The target was a DUF2218 domain-containing protein from Donghicola, and the sequence used may represent just one domain of it.

Target sequence: MKTFTIFRTDNASRYLQQLCKHFQHKTEVVFTATEGRCVFDVATAQMIAGDDLLKVTIEAEDAAGLERGQNVIWKHLERFAFRESLPAPDWQIV

Its site combined a helical surface rich in basic residues (Lys26, Arg68, Lys75, Arg79) with strands carrying Val30, Arg37, Val39 and Phe40. Nearby loops contributed Thr27, Val42 and the acidic Glu28, Asp41 and Glu61. The binder was an antibody Fv.

Starting design: VH: QVQLQQSGAELVRPGTSVKVSCKASGYTFTSYLMEWIKQRPGQGLEWIGVIIVDYNIPNYNEKFRVKATLTADKSSSTAYMQLSSLTSDDSAVYFCARFPFDYWGQGTLVTVSA VL: DIVMTQAAPSVPVTPGESVSISCRSSKSLDDEFFPIRLFWFLQRPGQSPQVLIYRASERASGVPDRFSGSGSGTAFTLRISRVEAEDVGVYYCMQHLTTLRTFGSGTRLEIK

Modelled complex:
């Protein structure tokens, strides 16, 4: 199962790298300045950073895993983006 | 149905290398990590390492960083572990398993004998 | 490295009784954001290991409800109610707090 969301921000690459650097101590992560993949226990997050957007895709076996992956990403991004008020994500089915 | 099918038993001499394969079927190979685990006869489980198969990037238990080389071939949905400079301490059953360890291969017996 | 200790190398049990298997970690497995990354496995004679419990307490698919896990911090327990003959084997805990996975030494369940 997959869902995605898009965060509108000029800081997409910075947030992607902050998220990946944070998670790489806890789980398997690979990333560049524009792409990232984090493998969590019940979900996988894939991120793509453009000039003004950060696209996040969560893949999981079931809805509970999707929700956990979505929450992990949003809780951390909300903290990293403390200087701007990003709206809460609206996750779309793929 | 998810299946991990490992290559057959190996009888090899000290100082040589061996390559064990683990062929995945029934799921999207690149969506899961592949783990490798060692079990010596009559002993417990020991984690060797894991590979991010989509990117072919391994992460090793430091104890095995020189001994083992993990690779993956996306086109054949097959993960590989090569063991080098074999000694009798390398005689064991070796398992592959996908993270989060819900499916395991049947194991590959490697016997290192002079 | 986080050392996982299973103090009992074997536990005898009479069929139909309940048993508990203990596992301790050298470091707390609690994490602010992640669930507790503590796994339980069963390896029956001549077979590959199979996962029983995820995240200290969540049963894997197809595992009977007579298996339950509990614990946090450094102390974890696998409980087996109404032990059956098919439960014979070696039980391992494993931690994955960081990217390094480490297994306990195993506890053999034996029918007396």
């Amino acid at each position: 199962m997959k869902t995605f969301t898009i965060f509108r921000t000029d800081n997409a690459s910075r947030y992607l790298q902050q998220l990946c650097k944070h998670f790489q101590h806890k789980t398997e992560v690979v990333f560049t300045a524009t792409e990232g993949r984090c493998v969590f226990d019940v979900a996988t997050a894939q991120m793509i950073a453009g000039d003004d957007l950060l696209k996040v895709t969560i893949e999981a076996e079931d809805a509970a895993g999707l929700e956990r992956g979505q929450n992990v990403i949003w809780k951390h991004l909300e903290r990293f983006a403390f200087r701007e008020s990003l709206p809460a994500p609206d996750w779309q089915i793929v | 149905q998810v299946q991990l099918q490992q290559s057959g038993a190996e009888l090899v001499r000290p100082g040589t290398s061996v390559k064990v394969s683990c062929k995945a079927s029934g799921y999207t190979f690149t969506s899961y990590l592949m783990e490798w685990i060692k079990q010596r006869p009559g002993q417990g489980l020991e984690w060797i390492g894991v590979i991010i198969v989509d990117y072919n990037i391994p992460n090793y238990n430091e104890k095995f960083r020189v001994k083992a080389t993990l690779t993956a071939d996306k086109s054949s949905s097959t993960a590989y572990m090569q063991l080098s400079s074999l000694t009798s301490d390398d005689s064991a059953v070796y398992f592959c398993a996908r993270f989060p360890f819900d499916y395991w291969g049947q194991g590959t017996l490697v016997t290192v004998s002079a | 490295d986080i050392v996982m200790t299973q103090a009992a190398p074997s536990v005898p049990v009479t069929p139909g009784e309940s048993v508990s298997i203990s596992c301790r970690s050298s470091k707390s497995l609690d994490d602010e954001f992640f669930p507790i990354r503590l796994f339980w496995f069963l390896q029956r004679p001549g077979q590959s290991p199979q996962v029983l419990i995820y995240r200290a307490s969540e049963r894997a698919s197809g595992v009977p409800d007579r298996f339950s896990g509990s614990g946090s911090g450094t102390a974890f327990t696998l409980r087996i109610s109404r032990v059956e003959a098919e439960d014979v084997g070696v039980y391992y805990c494993m931690q994955h707090l960081t990217t390094l996975r480490t297994f306990g030494s195993g506890t053999r369940l034996e029918i007396k």

Numbering runs sequentially along each chain. Binder residues are marked VH or VL, and unmarked residues belong to the target. Initially, the VH loops lay against the strands and Glu28, while VL CDR-L1 reached the helical surface. Each trial was compared with the incumbent, the best design up to that point. All structures and binding changes here are a model's predictions, not experimental observations.

Trial 1, VL F34L, was expected to enhance affinity. In CDR-L1, the phenylalanine had packed against Phe23, Lys26 and Phe40. Leucine kept the latter two and exchanged Phe23 for Val72, suggesting that a smaller, more flexible hydrophobic side chain fitted this patch better. Elsewhere, VH Phe99 gained packing on Val39 and Phe40, and VH Ser31 gained a backbone hydrogen bond to Arg37, although VH Tyr55 lost its contact with that arginine. This variant became the incumbent.

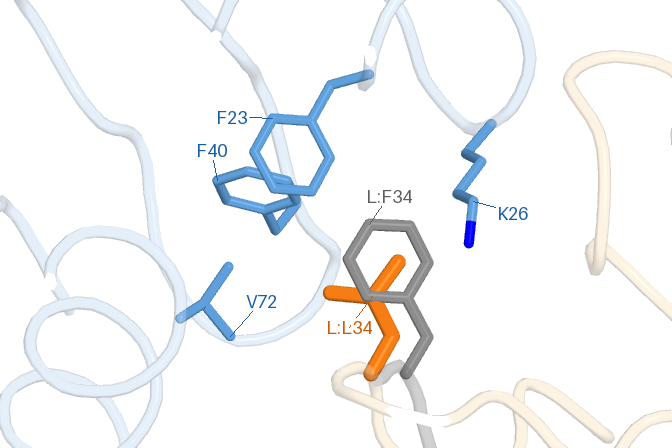
VL F34L beside target Phe23, Lys26, Phe40 and Val72, with the old side chain in gray, the new one in orange and target residues in blue. Here and below, any dashes link polar atoms that lie close in one sampled model; the text goes by what most predictions agree on, which may be fewer bonds.

In trial 2, VL D31G was predicted to be highly deleterious. The CDR-L1 aspartate had formed a salt bridge with Lys26, and without it the model could not place the antibody reliably. Glycine removes the charge and also loosens the backbone, so either effect could have contributed. The aspartate stayed.

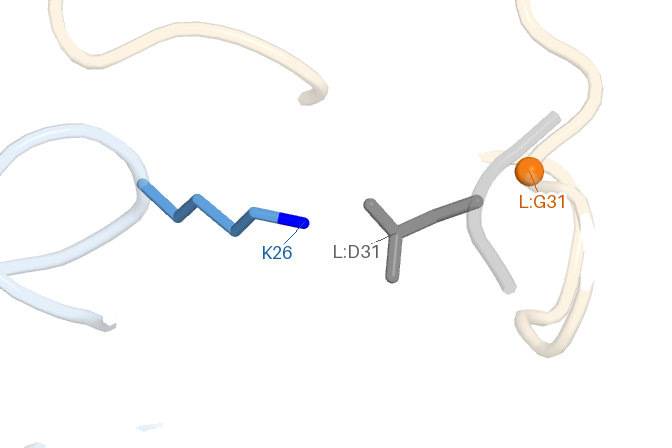
VL D31G near target Lys26, with the variant superimposed on the incumbent's pose.

VL T98D + T99G, in trial 3, was expected to hurt badly. Within CDR-L3, VL Thr98 had only grazed His25 and Lys26, whereas VL Thr99 had packed against Thr27. The variant had no dependable binding mode and was dropped. Glycine presumably gave up that packing, but the added negative charge may also have mattered.

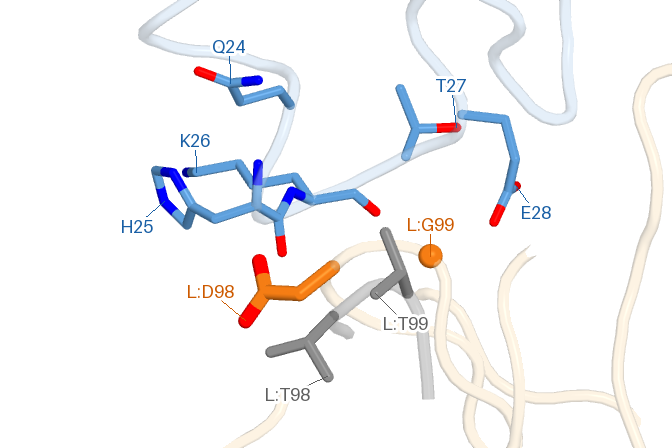
VL T98D + T99G near target His25, Lys26 and Thr27, overlaid on the incumbent's pose.

Trial 4 introduced VH F99R + VL T99D, which was predicted to be severely damaging. VH Phe99, in CDR-H3, had covered Val39, Phe40 and Asp41. Arginine might in principle pair with Asp41, but it is a poor substitute for a ring on a hydrophobic surface. The other replacement put a charge where VL Thr99 had met Thr27. No convincing complex emerged, and neither was kept.

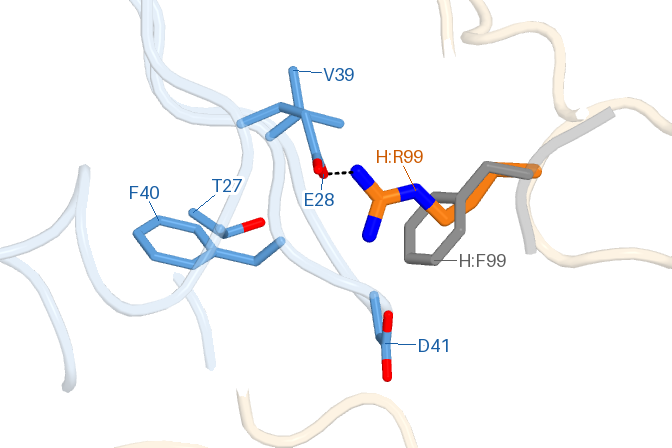
VH F99R with target Thr27, Glu28, Val39, Phe40 and Asp41.

For trial 5, VH L33N + VL R37Y was expected to reduce affinity sharply. VH Leu33, in CDR-H1, had rested on Glu28 and Val39. VL Arg37, in CDR-L1, had hydrogen-bonded to the Lys26 backbone and lain against Asp41. Asparagine offers less nonpolar surface, and tyrosine lacks arginine's charge and arrangement of hydrogen-bond donors. Either could explain why the pose became uncertain, and the incumbent stood.

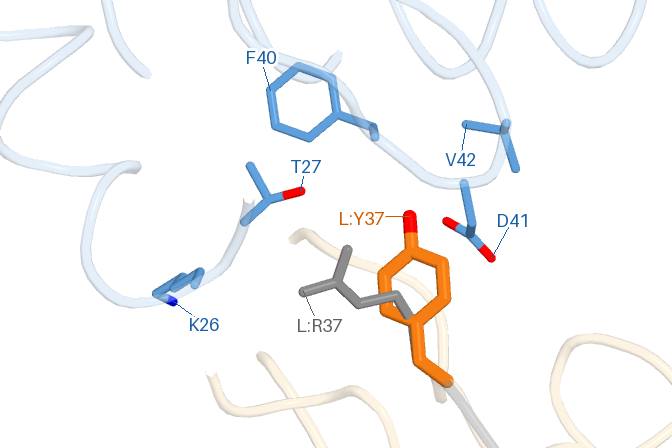
VL R37Y near target Lys26, Thr27 and Asp41, superimposed on the incumbent's pose.

The pair in trial 6, VL D31S + L34Y, was predicted to be strongly deleterious. Serine could not reproduce the salt bridge to Lys26, and tyrosine brought a bulky, hydroxyl-bearing ring to where leucine had met Lys26, Phe40 and Val72. The variant lacked a reliable pose and was discarded. This agreed with trial 2 on the value of the aspartate, though the tyrosine's share remained unknown.

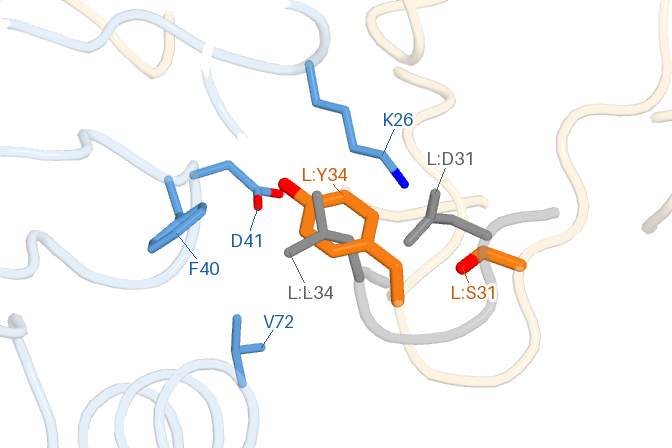
VL D31S + L34Y near target Lys26, Phe40, Asp41 and Val72, overlaid on the incumbent's pose.

In trial 7, VH I52N + F99H was expected to hurt considerably. VH Ile52, in CDR-H2, had packed on Glu28, and VH Phe99 on the stretch from Val39 to Asp41. Both replacements increased polarity, and no trustworthy arrangement of the complex remained. Histidine preserves a ring, but a smaller and less hydrophobic one, so weaker packing at either position was a plausible cause. Both original residues stayed.

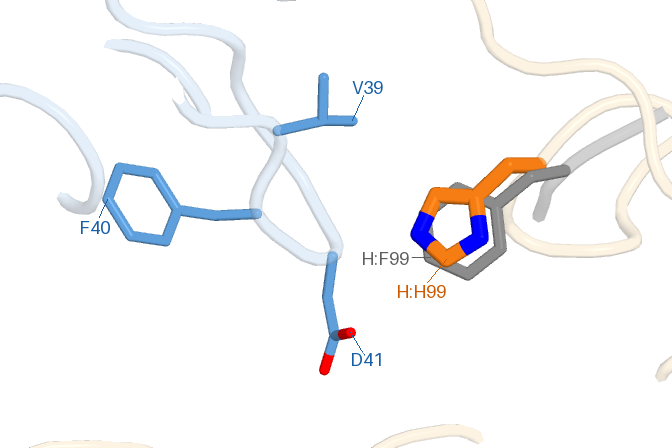
VH F99H with target Val39, Phe40 and Asp41.

Trial 8, VL F33Y + L34S, was predicted to be very damaging. VL Phe33 had lain along Lys75, His76 and Arg79, whose side chains offer a ring both nonpolar surface and possible cation–π interactions. Tyrosine added only a hydroxyl, whereas serine removed most of the neighboring leucine's hydrophobic bulk. Serine was thus the likelier culprit on chemical grounds, but the variant's pose was too uncertain to tell. It was set aside.

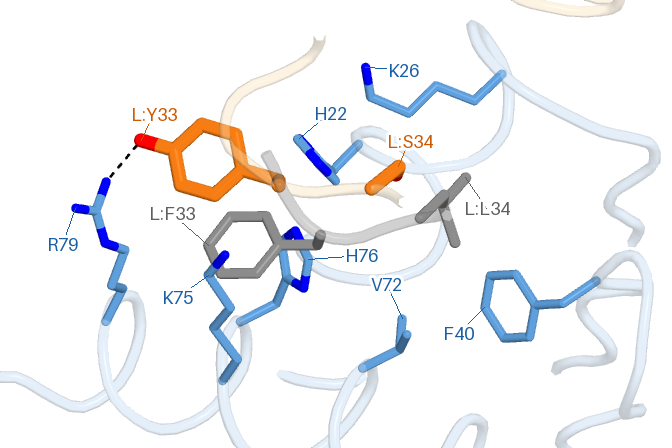
VL F33Y + L34S with target Lys26, Phe40, Val72, Lys75, His76 and Arg79.

With VL L34V + H96N, trial 9 was expected to reduce affinity greatly. Valine is hydrophobic but shorter than leucine and branched closer to the backbone, so it may have failed to span Lys26, Phe40 and Val72. VL His96, in CDR-L3, had only brushed Lys26, Thr27 and Glu28, although it could have supported the loop's shape. The model settled on no clear pose, and the pair was rejected.

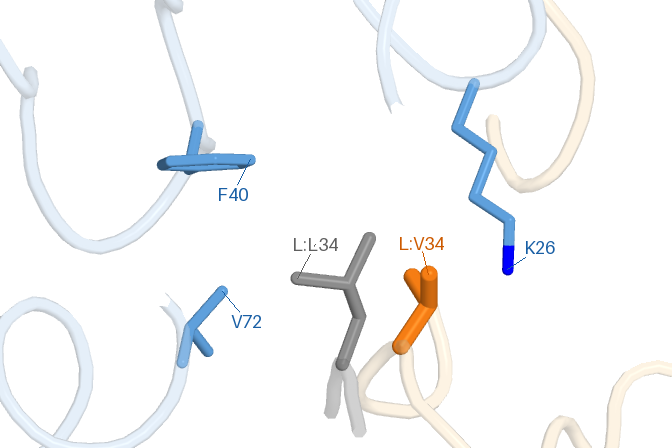
VL L34V near target Lys26, Phe40 and Val72, superimposed on the incumbent's pose.

VH Y55I, the sole replacement in trial 10, was predicted to be highly deleterious. The CDR-H2 tyrosine had packed against Val30, and isoleucine yielded no reliable complex. Hydrophobicity alone was apparently insufficient here, and the ring's reach or flat shape may have been needed. Such a modest contact did not fully explain so large an effect. Tyrosine was retained.

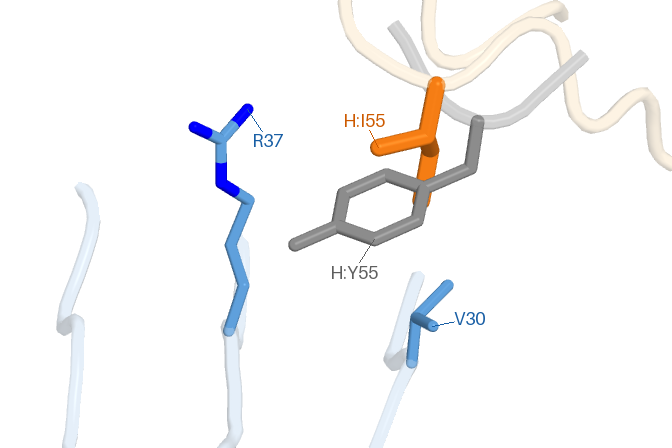
VH Y55I with target Val30 and Arg37.

Trial 11 combined VH N59S + VL R55Q and was expected to hurt severely. VH Asn59, in CDR-H2, had scarcely reached Glu28. In the incumbent, VL Arg55 of CDR-L2 had formed a salt bridge with Asp41 and packed on Val42, while sitting close to the similarly charged Arg68. Glutamine would relieve that repulsion but forfeit the bridge, possibly a poor trade. The binding mode became doubtful, and neither replacement was adopted.

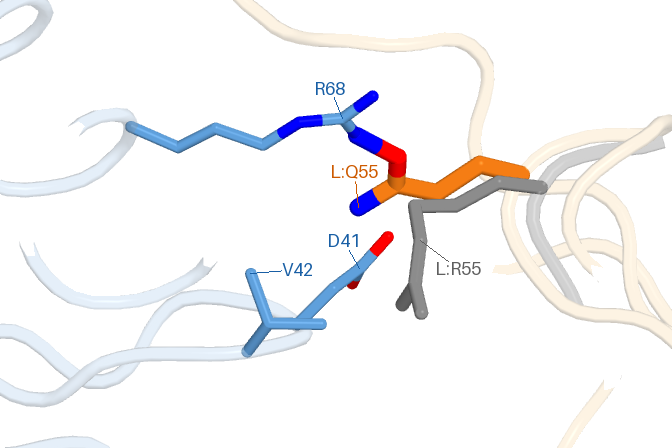
VL R55Q with target Asp41, Val42 and Arg68.

In trial 12, VH Y55V + VL T99I was predicted to be strongly damaging. Valine removed the ring that had lain on Val30, echoing trial 10. Isoleucine replaced the small, polar side chain against Thr27 with a larger, nonpolar one. With no credible pose, and the tyrosine's loss a possible explanation in itself, little could be learned about the isoleucine. The incumbent was unchanged.

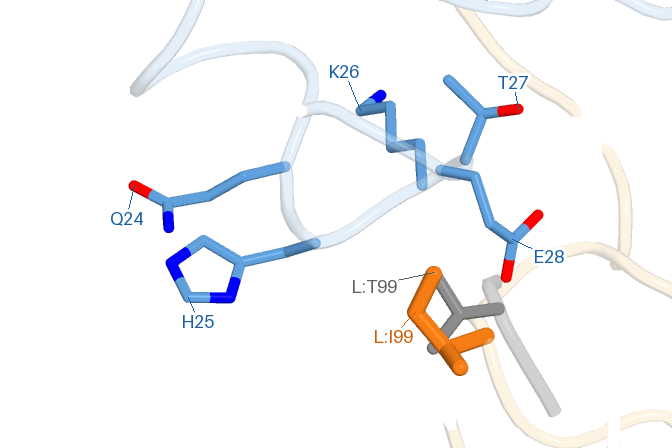
VL T99I with target His25, Lys26, Thr27 and Glu28.

VH Y32W + VL L34G, in trial 13, was expected to reduce affinity substantially. VH Tyr32, in CDR-H1, had hydrogen-bonded to Glu61, and tryptophan is bulkier and positions its donor differently. Glycine removed the side chain that had packed on Lys26, Phe40 and Val72. Both were plausible reasons why the antibody could no longer be placed with confidence, and both were discarded.

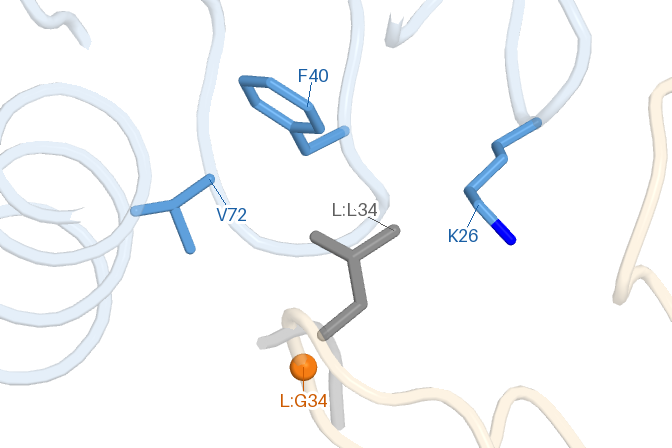
VL L34G with target Lys26, Phe40 and Val72.

Trial 14, VH S31G + VL R55Y, was predicted to be deleterious. At VH position 31 in CDR-H1, the backbone hydrogen bond to Arg37 disappeared, leaving no stable contact. The new tyrosine still packed on Asp41 but lost the salt bridge and the contact with Val42. VH Phe99 also parted from Val39 and Phe40, and VL Glu58 lost its salt bridge to Arg68. These scattered losses suggested a shift across the interface that outweighed any relief of repulsion from Arg68. The pair was not kept.

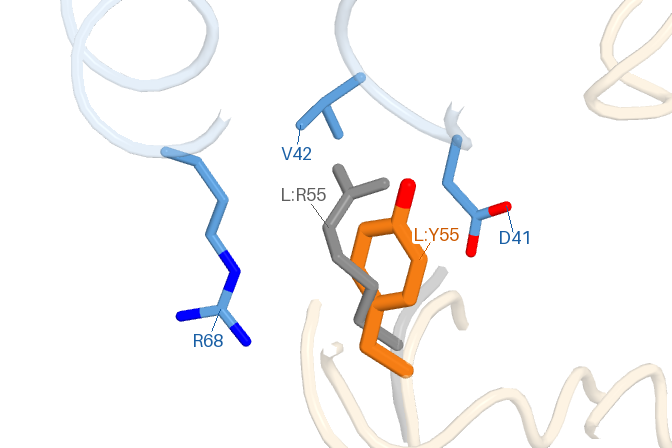
VL R55Y with target Asp41, Val42 and Arg68.

In trial 15, VH D102N + VL P35E was predicted to be advantageous. VL Pro35, in CDR-L1, had made only glancing contact with Val42 and Arg68, whereas glutamate packed against Arg68 and formed a salt bridge with it. In CDR-H3, VH Asp102 had had no lasting target contact, and asparagine just reached Glu61. VH Arg98 meanwhile gained a salt bridge to Glu61, perhaps because a competing negative charge had gone. Either replacement could have driven the gain, and both entered the incumbent.

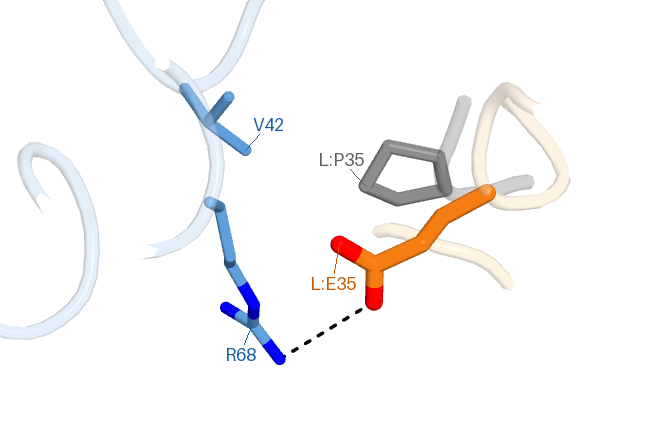
VL P35E with target Val42 and Arg68.

Trial 16, VH D54G + VL L97H, was expected to help. VH Asp54, in CDR-H2, had formed a salt bridge with Arg37, and glycine made no steady contact in its place. At VL position 97 in CDR-L3, histidine only skimmed Lys26, as leucine had. The contacts therefore did not explain the improvement. Both replacements were carried forward.

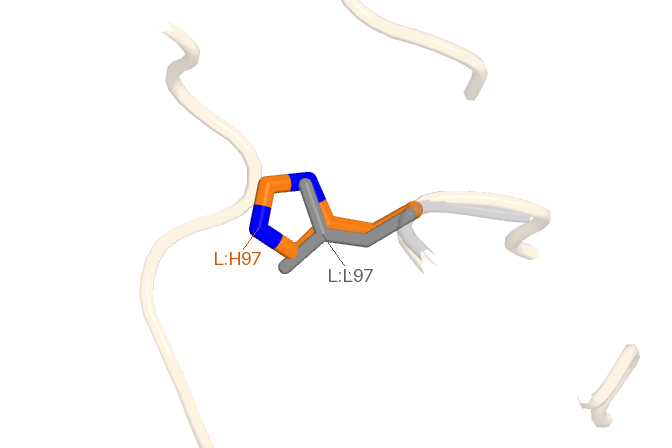
VL L97H, with no target residue near enough to be drawn.

That variant was the best overall, carrying VH D54G + D102N and VL F34L + P35E + L97H. Its predicted binding was much better than that of the starting design, although its interface was modelled with only moderate confidence.

Final design: VH: QVQLQQSGAELVRPGTSVKVSCKASGYTFTSYLMEWIKQRPGQGLEWIGVIIVGYNIPNYNEKFRVKATLTADKSSSTAYMQLSSLTSDDSAVYFCARFPFNYWGQGTLVTVSA VL: DIVMTQAAPSVPVTPGESVSISCRSSKSLDDEFLEIRLFWFLQRPGQSPQVLIYRASERASGVPDRFSGSGSGTAFTLRISRVEAEDVGVYYCMQHHTTLRTFGSGTRLEIK

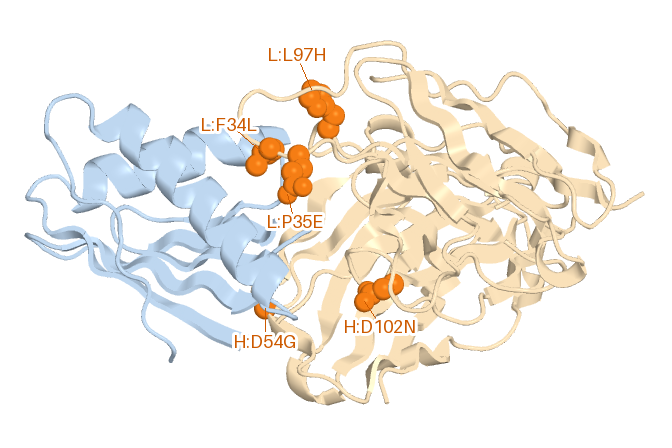
The whole final complex, with the target in pale blue, the binder in pale orange and side chains that differ from the start as orange spheres.

Taken together, the predictions favored hydrophobic packing surrounded by complementary charges. The clearest evidence came from single replacements: leucine over phenylalanine at VL 34 against Phe40 and Val72, aspartate over glycine at VL 31 opposite Lys26, and tyrosine over isoleucine at VH 55 on Val30.

Paired replacements gave less direct support for phenylalanine at VH 99 on Val39 and Phe40, nonpolar side chains at VH 33 and 52, and threonine at VL 99. They also favored arginines at VL 37 and 55 near Asp41, and glutamate at VL 35 facing Arg68 together with neutral asparagine at VH 102. The final model further included VL Phe33 against the basic helix, VH Tyr32 and VH Arg98 at Glu61, and salt bridges from VL Glu32, VL Glu58 and VL Arg101 to Arg79, Arg68 and Glu28, respectively.

The predictions argued against shrinking the main packing side chains or making them polar, and against removing the charges that paired with Lys26 and Asp41. Not every salt bridge needed preserving, however, since the best design did without the one from VH 54 to Arg37.